# A nanobody against an Acinetobacter SseB domain

How does a binder cover a surface that is part grease, part charge and part bare backbone? That was the problem posed by this site on an SseB protein N-terminal domain-containing protein from Acinetobacter. It combined hydrophobic patches on helices and strands, several acidic side chains, and a loop whose peptide groups offered hydrogen bonds.

The target, possibly one domain of the full protein, was: MSNLQQLFVQTQENYELIPDFIDQLLASEIYCLATQDKDKNVEFRILETPEGDQAIPFFIELETIQNDIGVDVEYIALNTRQFFEMTKGATLVLNPTSALSKEFQPEEIKAILEIDQIDSNNLSI

The starting nanobody was: EVQLVESGGGLVQTGDSLRLSCAASGSIPSFYSMAWFRQAPGKQRELVARVFSGSRTAYADFAKVRFTISRDTAKQTVYLQMSSLRPEDTAVYYCAVNVGFRTYWGQGTQVTVSS

Predicted complex (target, then binder):
Amino acid sequence: MSNLQQLFVQTQENYELIPDFIDQLLASEIYCLATQDKDKNVEFRILETPEGDQAIPFFIELETIQNDIGVDVEYIALNTRQFFEMTKGATLVLNPTSALSKEFQPEEIKAILEIDQIDSNNLSI
Amino acid sequence: EVQLVESGGGLVQTGDSLRLSCAASGSIPSFYSMAWFRQAPGKQRELVARVFSGSRTAYADFAKVRFTISRDTAKQTVYLQMSSLRPEDTAVYYCAVNVGFRTYWGQGTQVTVSS
């Protein structure tokens, strides 16, 4: 179990750790079900929705994909901040096959990215 | 705080159908998922099916053909329709709700499928 996954588990008992988890998540690589062609185009696998809403799954650990979905599944690893920016406007689902799973709504992702930019910009003083 | 009450378990025969229900109490924000997990004796708890905050669903491979998850958002209730039950479906079935960073569990309901 990775340090990031351990911290995710700890948020269940200690909500004060949620900001630390978000900071570490943004700095980490995550895994998503996707293909990337040689021209850097990324095609994410999307959770099916008959109403046209889109949800994009992602995983903290590759082992979760291998155990729950399969070892032959196409995936990519990328930085979470980049993933959030590439998928603005979509619902994102962390660890959808796990007991501990979190849906990130588009508004949450926007807020997370805005706070991150503010922290980067407020180092003067 | 969310409390979950499961019902509908019992003893059935191979080939029977059974419908599980799980009702959530309390005020839940509009974005939550509901799921069924099961645990057989000596095995790890495993996902059966999940319905996400929209109408999107995901199924374990063993459940894709024989089981259907659905929800009634007005009643905050999730259902699991199980068909063509087999002895290997014998387990305690647990309801779960994920909202924000919180996970809530029901007490479980026993399903026993006799040959």
């Amino acid at each position: 179990m990775s340090n990031l996954q351990q911290l995710f588990v700890q948020t269940q008992e200690n909500y004060e750790l949620i900001p630390d988890f978000i900071d570490q998540l943004l700095a980490s690589e995550i895994y998503c079900l996707a293909t990337q062609d040689k021209d850097k185009n990324v095609e994410f696998r999307i959770l099916e929705t008959p109403e046209g809403d889109q949800a994009i799954p992602f995983f903290i650990e590759l082992e979760t994909i291998q155990n729950d979905i399969g070892v032959d599944v196409e995936y990519i690893a990328l930085n979470t901040r980049q993933f959030f920016e590439m998928t603005k406007g979509a619902t994102l689902v962390l660890n959808p096959t796990s007991a501990l799973s979190k849906e990130f709504q588009p508004e949450e992702i926007k807020a997370i990215l805005e706070i991150d930019q503010i922290d980067s910009n407020n180092l003067s003083i | 705080e969310v409390q979950l009450v499961e019902s509908g378990g019992g003893l059935v025969q191979t080939g029977d159908s059974l419908r599980l229900s799980c009702a959530a109490s309390g005020s839940i924000p509009s974005f939550y998922s509901m799921a069924w997990f099961r645990q057989a004796p000596g095995k790890q708890r495993e996902l059966v099916a999940r319905v996400f905050s929209g109408s999107r669903t995901a199924y374990a491979d063993f459940a894709k053909v024989r089981f259907t998850i659905s929800r009634d958002t007005a009643k905050q209730t999730v259902y699991l329709q199980m068909s063509s039950l087999r002895p290997e479906d014998t387990a305690v079935y647990y309801c779960a709700v994920n909202v924000g960073f919180r996970t809530y569990w029901g007490q479980g309901t026993q399903v026993t499928v006799s040959s």

Numbering runs sequentially along each chain and follows no antibody scheme. Every structure and binding outcome here came from a prediction model, with nothing measured. Each step made one or more swaps in the best design so far and was compared with it.

## CDR2 and CDR3 across the site

We begin with R50K+R102H. In CDR2, Arg50 hydrogen-bonded to the backbone of target Pro96 and Ser98, while Arg102 in CDR3 lay against target Tyr15 and bonded to it. The pair was predicted to be very harmful and was dropped. No reliable complex emerged. Lysine may have been unable to bridge backbone groups as arginine does, but the two swaps could not be separated.

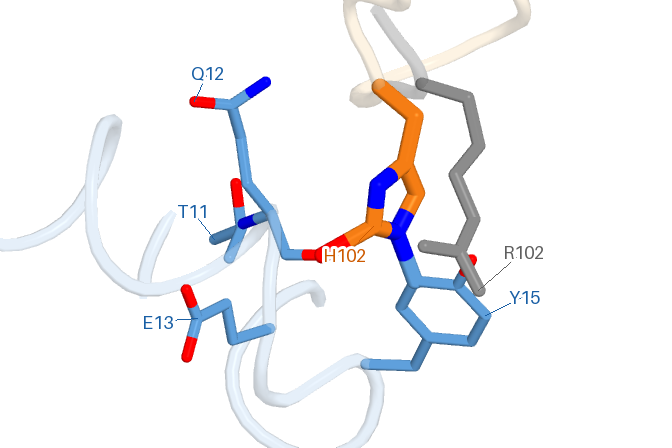
R102H near target Gln12 and Tyr15, with the old side chain in gray, the new one in orange and target residues in blue. Dashes in these pictures mark polar contacts in a single prediction; a bond that most other predictions lack is treated as absent in the text.

Step two was R56A, at a CDR2 arginine that stretched across target Leu47, Glu48, Thr49 and Ala55. The predicted effect was strongly positive, and this became the best design so far. Ala56 touched only target Leu47. Binder Ser53 gained a hydrogen bond to target Gln105, and binder Thr103 lost its backbone bond to target Gln12. Perhaps removing a long, flexible side chain let CDR2 settle more comfortably.

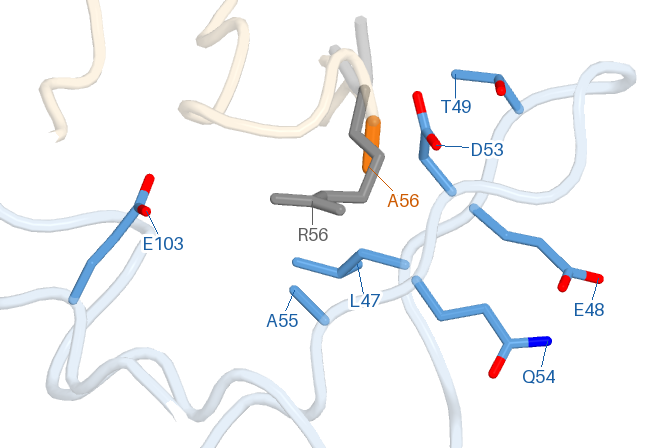
R56A beside target Leu47, Glu48, Thr49 and Ala55.

Next came F31Y+S55G+A56E. Phe31 in CDR1 rested on target Gln105, Ser55 grazed target Thr49 and Asp53, and Ala56 met target Leu47. This combination was predicted to be harmful and was set aside. Tyr31 kept its contact and Gly55 stayed peripheral. Glu56 spread over target Leu47 to Thr49 and Asp53 to Ala55, bonding to the Gln54 backbone. Those extra contacts put a carboxylate near acidic residues, a plausible cost.

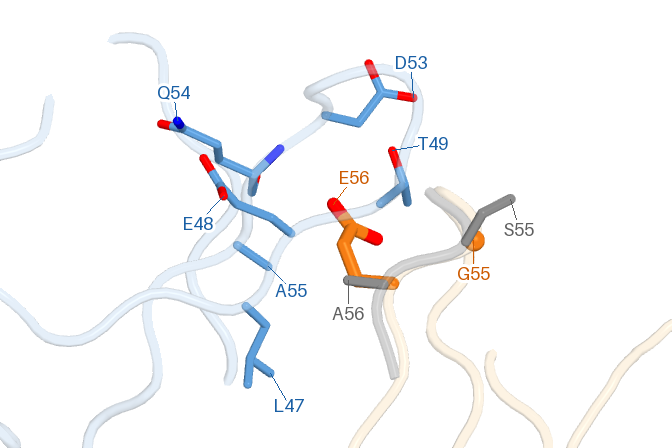
A56E and S55G near target Leu47, Glu48, Thr49, Asp53 and Gln54.

F52Y+F101K+R102S changed both loops. Phe52 nestled against target Leu47, Val93, Pro96 and Glu103. Phe101 contacted target Phe8, Ile18, Phe21 and Lys102, with a backbone bond to Gln12, and Arg102 engaged target Gln12 and Tyr15. The predicted effect was severely negative, so none was kept. The model could not place this variant with confidence. Adding a hydroxyl to one largely hydrophobic patch and a charge to another could explain that, though no swap was isolated.

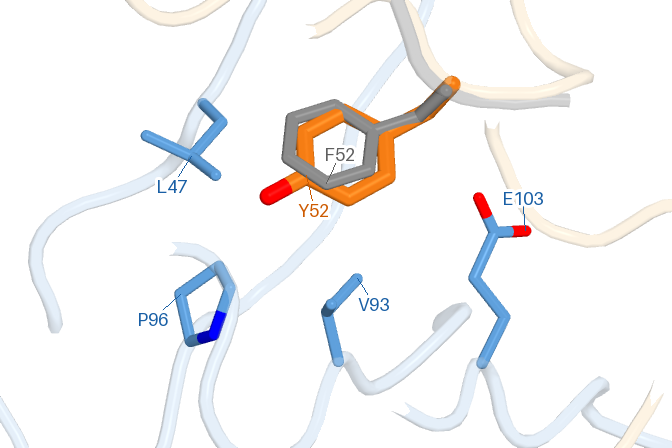
F52Y laid onto the earlier design's pose, among target Leu47, Val93, Pro96 and Glu103.

Step five, T103D, replaced a CDR3 threonine that only brushed target Gln12, Ala99 and Leu100. This single swap was predicted to be very harmful and was discarded. It gave no dependable pose. A carboxylate beside alanine and leucine would probably lose water without finding a partner, so even a lightly engaged position can be selective.

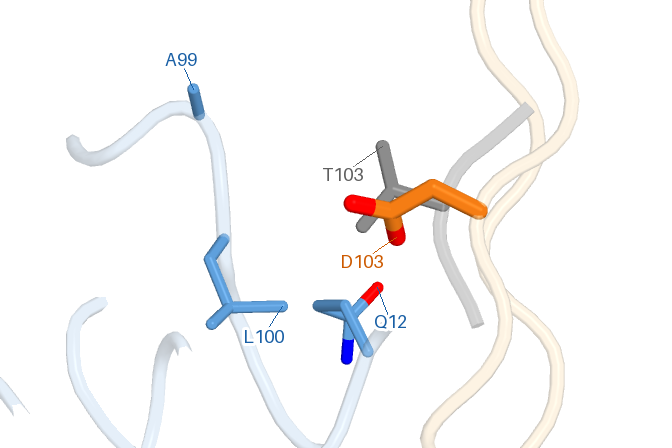
T103D beside target Gln12, Ala99 and Leu100.

## The CDR2 turn and its neighbors

In F31H+G54K, the old Phe31 leaned on target Gln105, and Gly54 just reached target Asp53. The predicted effect was negative, and the best design so far stood. His31 still met Gln105, while Lys54 contacted Asp53 and hydrogen-bonded to target Thr91. Binder Ser53, however, lost its bond to Gln105. The lysine looked complementary, but replacing glycine may have strained the turn.

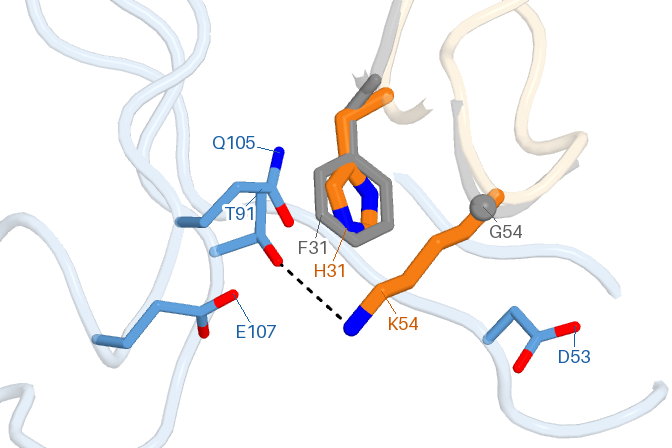
G54K and F31H with target Asp53, Thr91 and Gln105.

Then came F31S+S53H+S55H. Phe31 touched target Gln105, and Ser55 skirted target Thr49 and Asp53. Ser53 bonded to target Glu103 through both backbone and side chain, and also to Gln105. The trio was predicted to be highly harmful and went no further. Ser31 retained its contact and His55 remained marginal, but His53 kept only the backbone bond. An imidazole probably could not reproduce the short reach of serine's hydroxyl.

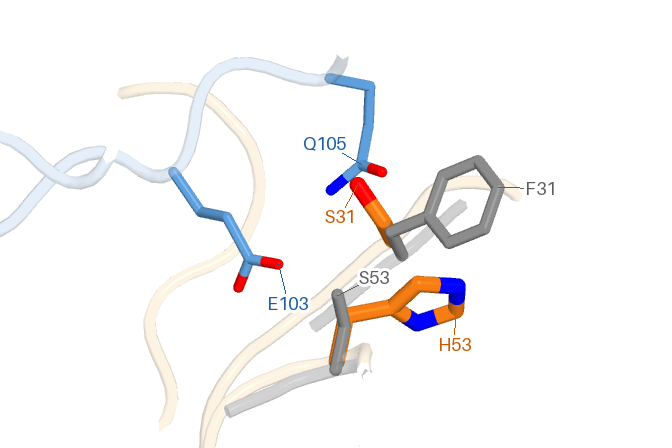
S53H and F31S near target Glu103 and Gln105.

S53A+S55E altered the same two serines, one bonded to target Glu103 and Gln105, the other at the fringe of target Thr49 and Asp53. Its predicted effect was negative, and both serines stayed. Ala53 held only the backbone bond to Glu103, and Glu55 scarcely reached Thr49. Either the missing hydroxyl or the added acid near an acidic surface could have been responsible.

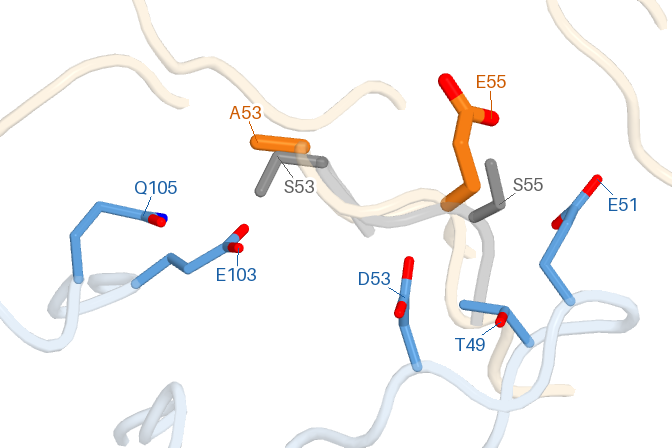
S53A and S55E with target Thr49, Asp53, Glu103 and Gln105.

Step nine was A56L+T103S. Ala56 sat against target Leu47, and Thr103 lightly touched target Gln12, Ala99 and Leu100. Together they were predicted to be very harmful and were rejected. With no trustworthy complex to inspect, we can only suspect that leucine crowded CDR2, or that serine offered too little nonpolar surface.

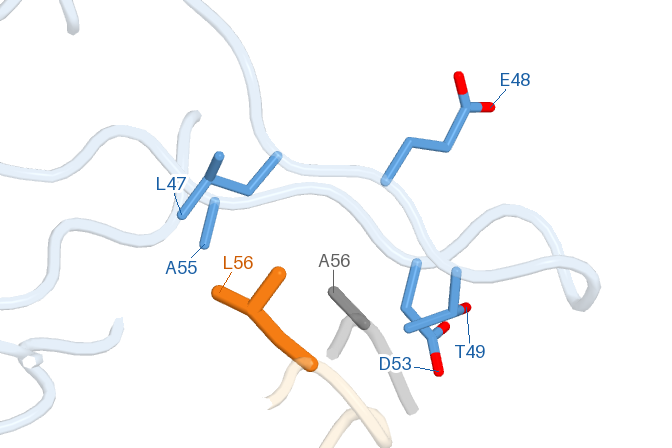
A56L near target Leu47, Glu48, Thr49 and Ala55.

S53G, by itself, removed the side chain that bonded to target Glu103 and Gln105. The predicted effect was strongly negative, so Ser53 remained. The binding pose became uncertain. Glycine both deletes the hydroxyl and loosens the backbone, and either change could have unsettled the turn.

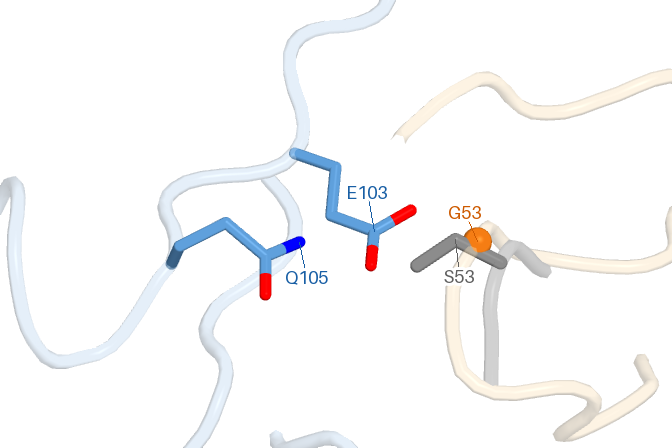
S53G beside target Glu103 and Gln105.

## The rim of the site

F31Y+A58I+R102N involved all three CDRs. Phe31 lay on target Gln105, Ala58 had no consistent partner, and Arg102 contacted target Tyr15, bonding to it and to the Gln12 backbone. This set was predicted to be helpful and became the best design so far. Tyr31 stayed on Gln105, Asn102 kept just the Tyr15 bond, and Ile58 reached target Leu47 and Pro96. Binder Phe52 traded target Glu103 for Ala55. The added hydrophobic contact was an attractive explanation, but the credit belonged to the set.

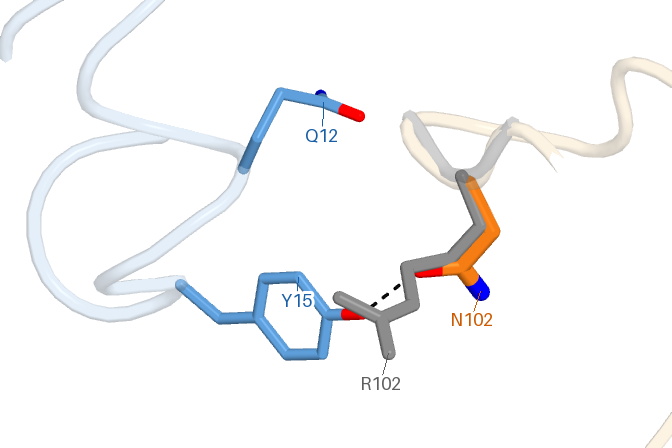
R102N with target Gln12 and Tyr15.

Step twelve tried Y31D+S53T, where Tyr31 touched target Gln105 and Ser53 bonded to target Glu103 and Gln105. The swaps were predicted to be harmful and were not retained. Asp31 still contacted Gln105. Thr53 preserved the bonds to Glu103 but lost the one to Gln105. Its extra methyl may have fitted poorly, or the new acid may have been unwelcome near the target's glutamates.

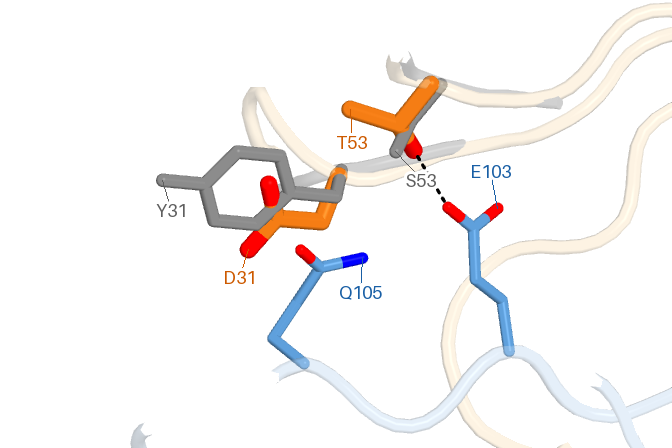
S53T and Y31D near target Glu103 and Gln105.

With Y31N+I58F, the residues replaced were the tyrosine on target Gln105 and the isoleucine on target Leu47 and Pro96. The predicted effect was negative, leaving the best design so far unchanged. Asn31 maintained its contact. Phe58 met target Leu47, Ile69 and Thr97 but left Pro96. A flat ring might suit that spot less than a branched chain, although the contacts did not settle which swap mattered.

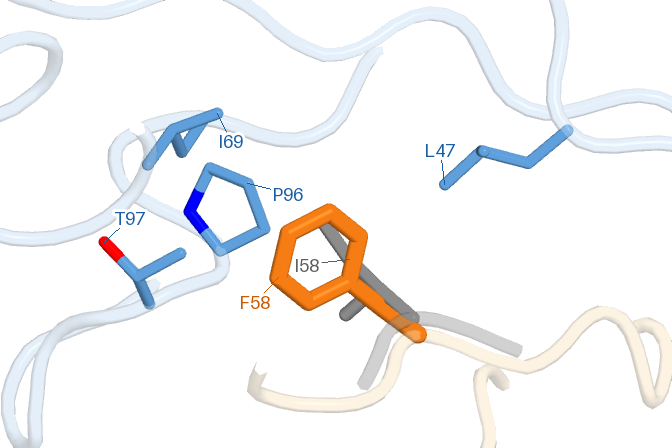
I58F among target Leu47, Ile69, Pro96 and Thr97.

N102G took away the asparagine that hydrogen-bonded to target Tyr15. It was predicted to be harmless, though it offered no gain and Asn102 stayed. Gly102 only skimmed target Gln12 and Tyr15, while binder Thr103 picked up a bond to Gln12. The Tyr15 bond seemed dispensable, or else its loss was compensated next door.

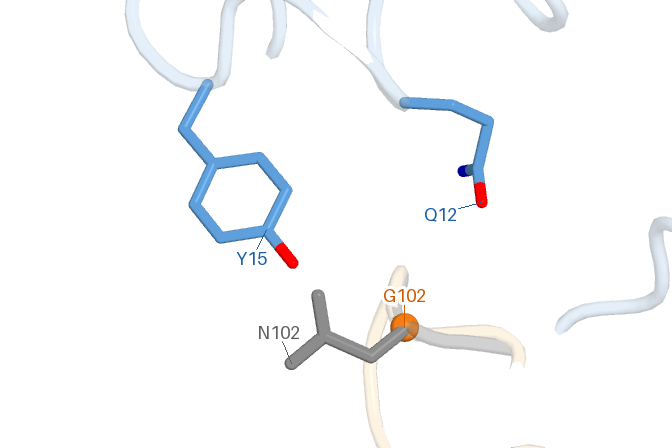
N102G near target Gln12 and Tyr15.

## Along the target loop and Glu103

Step fifteen combined S33G+N98T. Ser33 in CDR1 hardly touched target Glu103, whereas Asn98 in CDR3 bonded to the backbone of target Ala99 and Ser101. The predicted effect was sharply negative, and the pair was abandoned. Gly33 remained marginal, and Thr98 lost those bonds, merely brushing Ser101. Threonine probably lacked the amide's reach, although glycine might also have loosened CDR1.

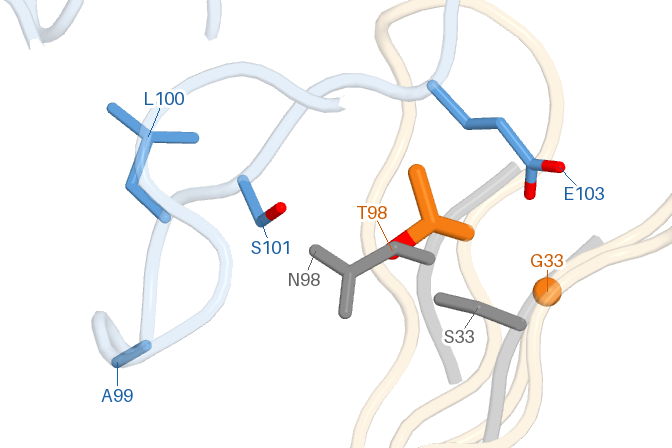
N98T and S33G with target Ala99, Ser101 and Glu103.

S53G then returned in the updated design, where Ser53 still bonded to target Glu103 and Gln105. Once again it was predicted to be very harmful and was dropped. This time there was a pose to read. Gly53 kept only the backbone bond to Glu103, and binder Asn98 lost its bond to target Ser101. The serine apparently helped seat more than its own loop.

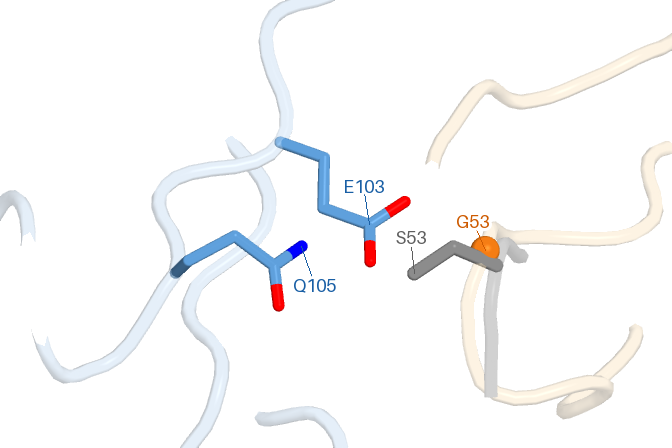
S53G in the updated design, beside target Glu103 and Gln105.

Y31S+N98D replaced the ring on target Gln105 and the amide bonded to the backbone of target Ala99 and Ser101. A negative effect was predicted, so neither was carried forward. Ser31 still touched Gln105, but Asp98 made only glancing contact with the loop. Aspartate has asparagine's shape without its side-chain hydrogen-bond donor, which may explain the lost bonds.

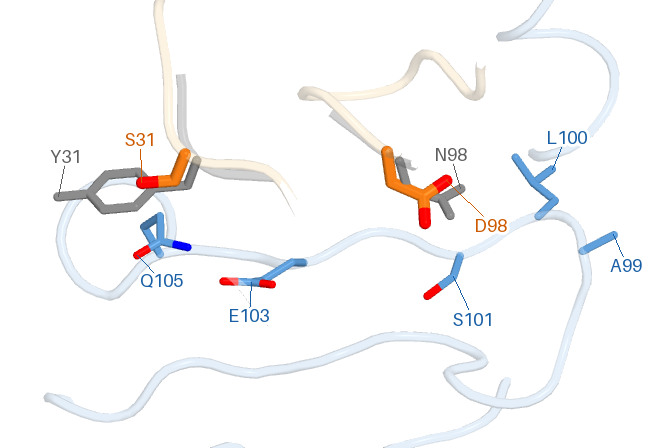
N98D and Y31S near target Ala99, Ser101 and Gln105.

S55G+T103L changed two lightly engaged residues, Ser55 near target Thr49 and Thr103 near target Gln12, Ala99 and Leu100. The predicted effect was positive, giving a new best design so far. Gly55 remained peripheral, while Leu103 settled against Ala99 and Leu100. Binder Arg50 gained a bond to the Ala99 backbone, and binder Ile58 reached target Thr97. Binder Ser53 lost its bond to target Gln105, as did binder Phe101 to target Gln12. Closer nonpolar packing along the loop may have outweighed those losses, though glycine could have contributed.

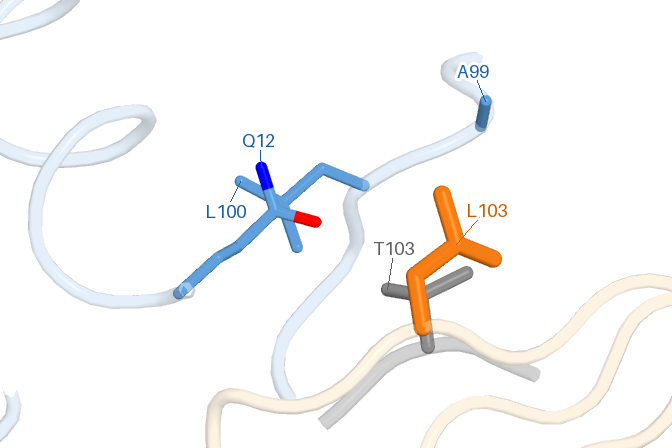
T103L with target Gln12, Ala99 and Leu100.

L103K put a lysine in place of the leucine resting on target Ala99 and Leu100. It was predicted to be severely harmful, and Leu103 was kept. No convincing complex formed in the model. As with aspartate earlier, a charge seemed ill suited to this nonpolar spot.

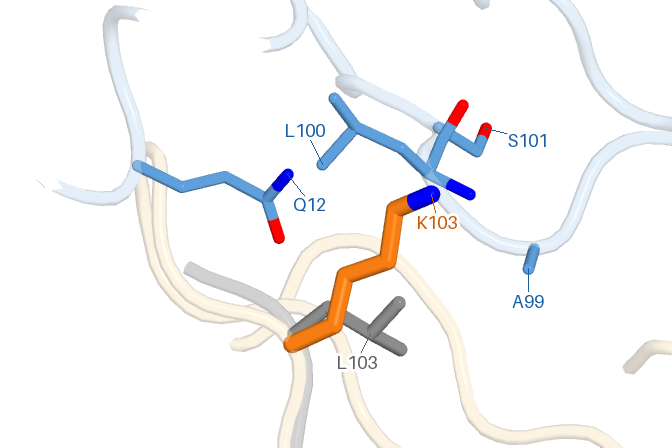
L103K laid onto the earlier design's pose, near target Gln12, Ala99, Leu100 and Ser101.

## The whole interface

The overall best came from step eighteen and carried F31Y+S55G+R56A+A58I+R102N+T103L. It had a confidently modelled interface and was predicted to be far better than the start.

Its sequence was: EVQLVESGGGLVQTGDSLRLSCAASGSIPSYYSMAWFRQAPGKQRELVARVFSGGATIYADFAKVRFTISRDTAKQTVYLQMSSLRPEDTAVYYCAVNVGFNLYWGQGTQVTVSS

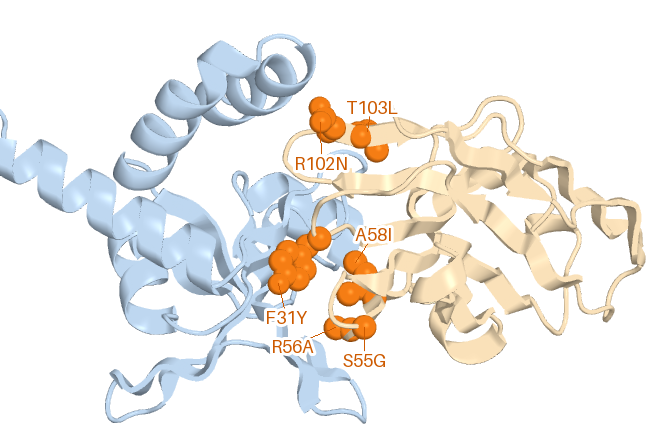
The final complex, with the target in pale blue, the binder in pale orange and side chains that differ from the start as orange spheres.

So what did this target want? The predictions favored hydrophobic side chains on its nonpolar patches: binder Phe52 and Ile58 around target Leu47 and Pro96, binder Phe101 against target Phe8, Ile18 and Phe21, and binder Leu103 on target Ala99 and Leu100. The binder's framework residues Phe37, Leu47 and Trp105 also lined the target loop, though they were never varied.

Between those patches, the predictions favored well-placed hydrogen-bond donors: binder Arg50 and Asn98 for the loop backbone, and binder Ser53 for target Glu103. The evidence was firmest for Ser53, since Arg50, Asn98 and both phenylalanines were only changed alongside other residues.

At the binder's edges, small residues at 54 to 56 fared best, most clearly Ala56. Position 102 tolerated glycine, and position 31 reached target Gln105 with every residue tried. The predictions argued against a charge at binder position 103 or replacing Ser53 and, more tentatively, against acids facing the target's acidic edge or extra bulk in the CDR2 turn.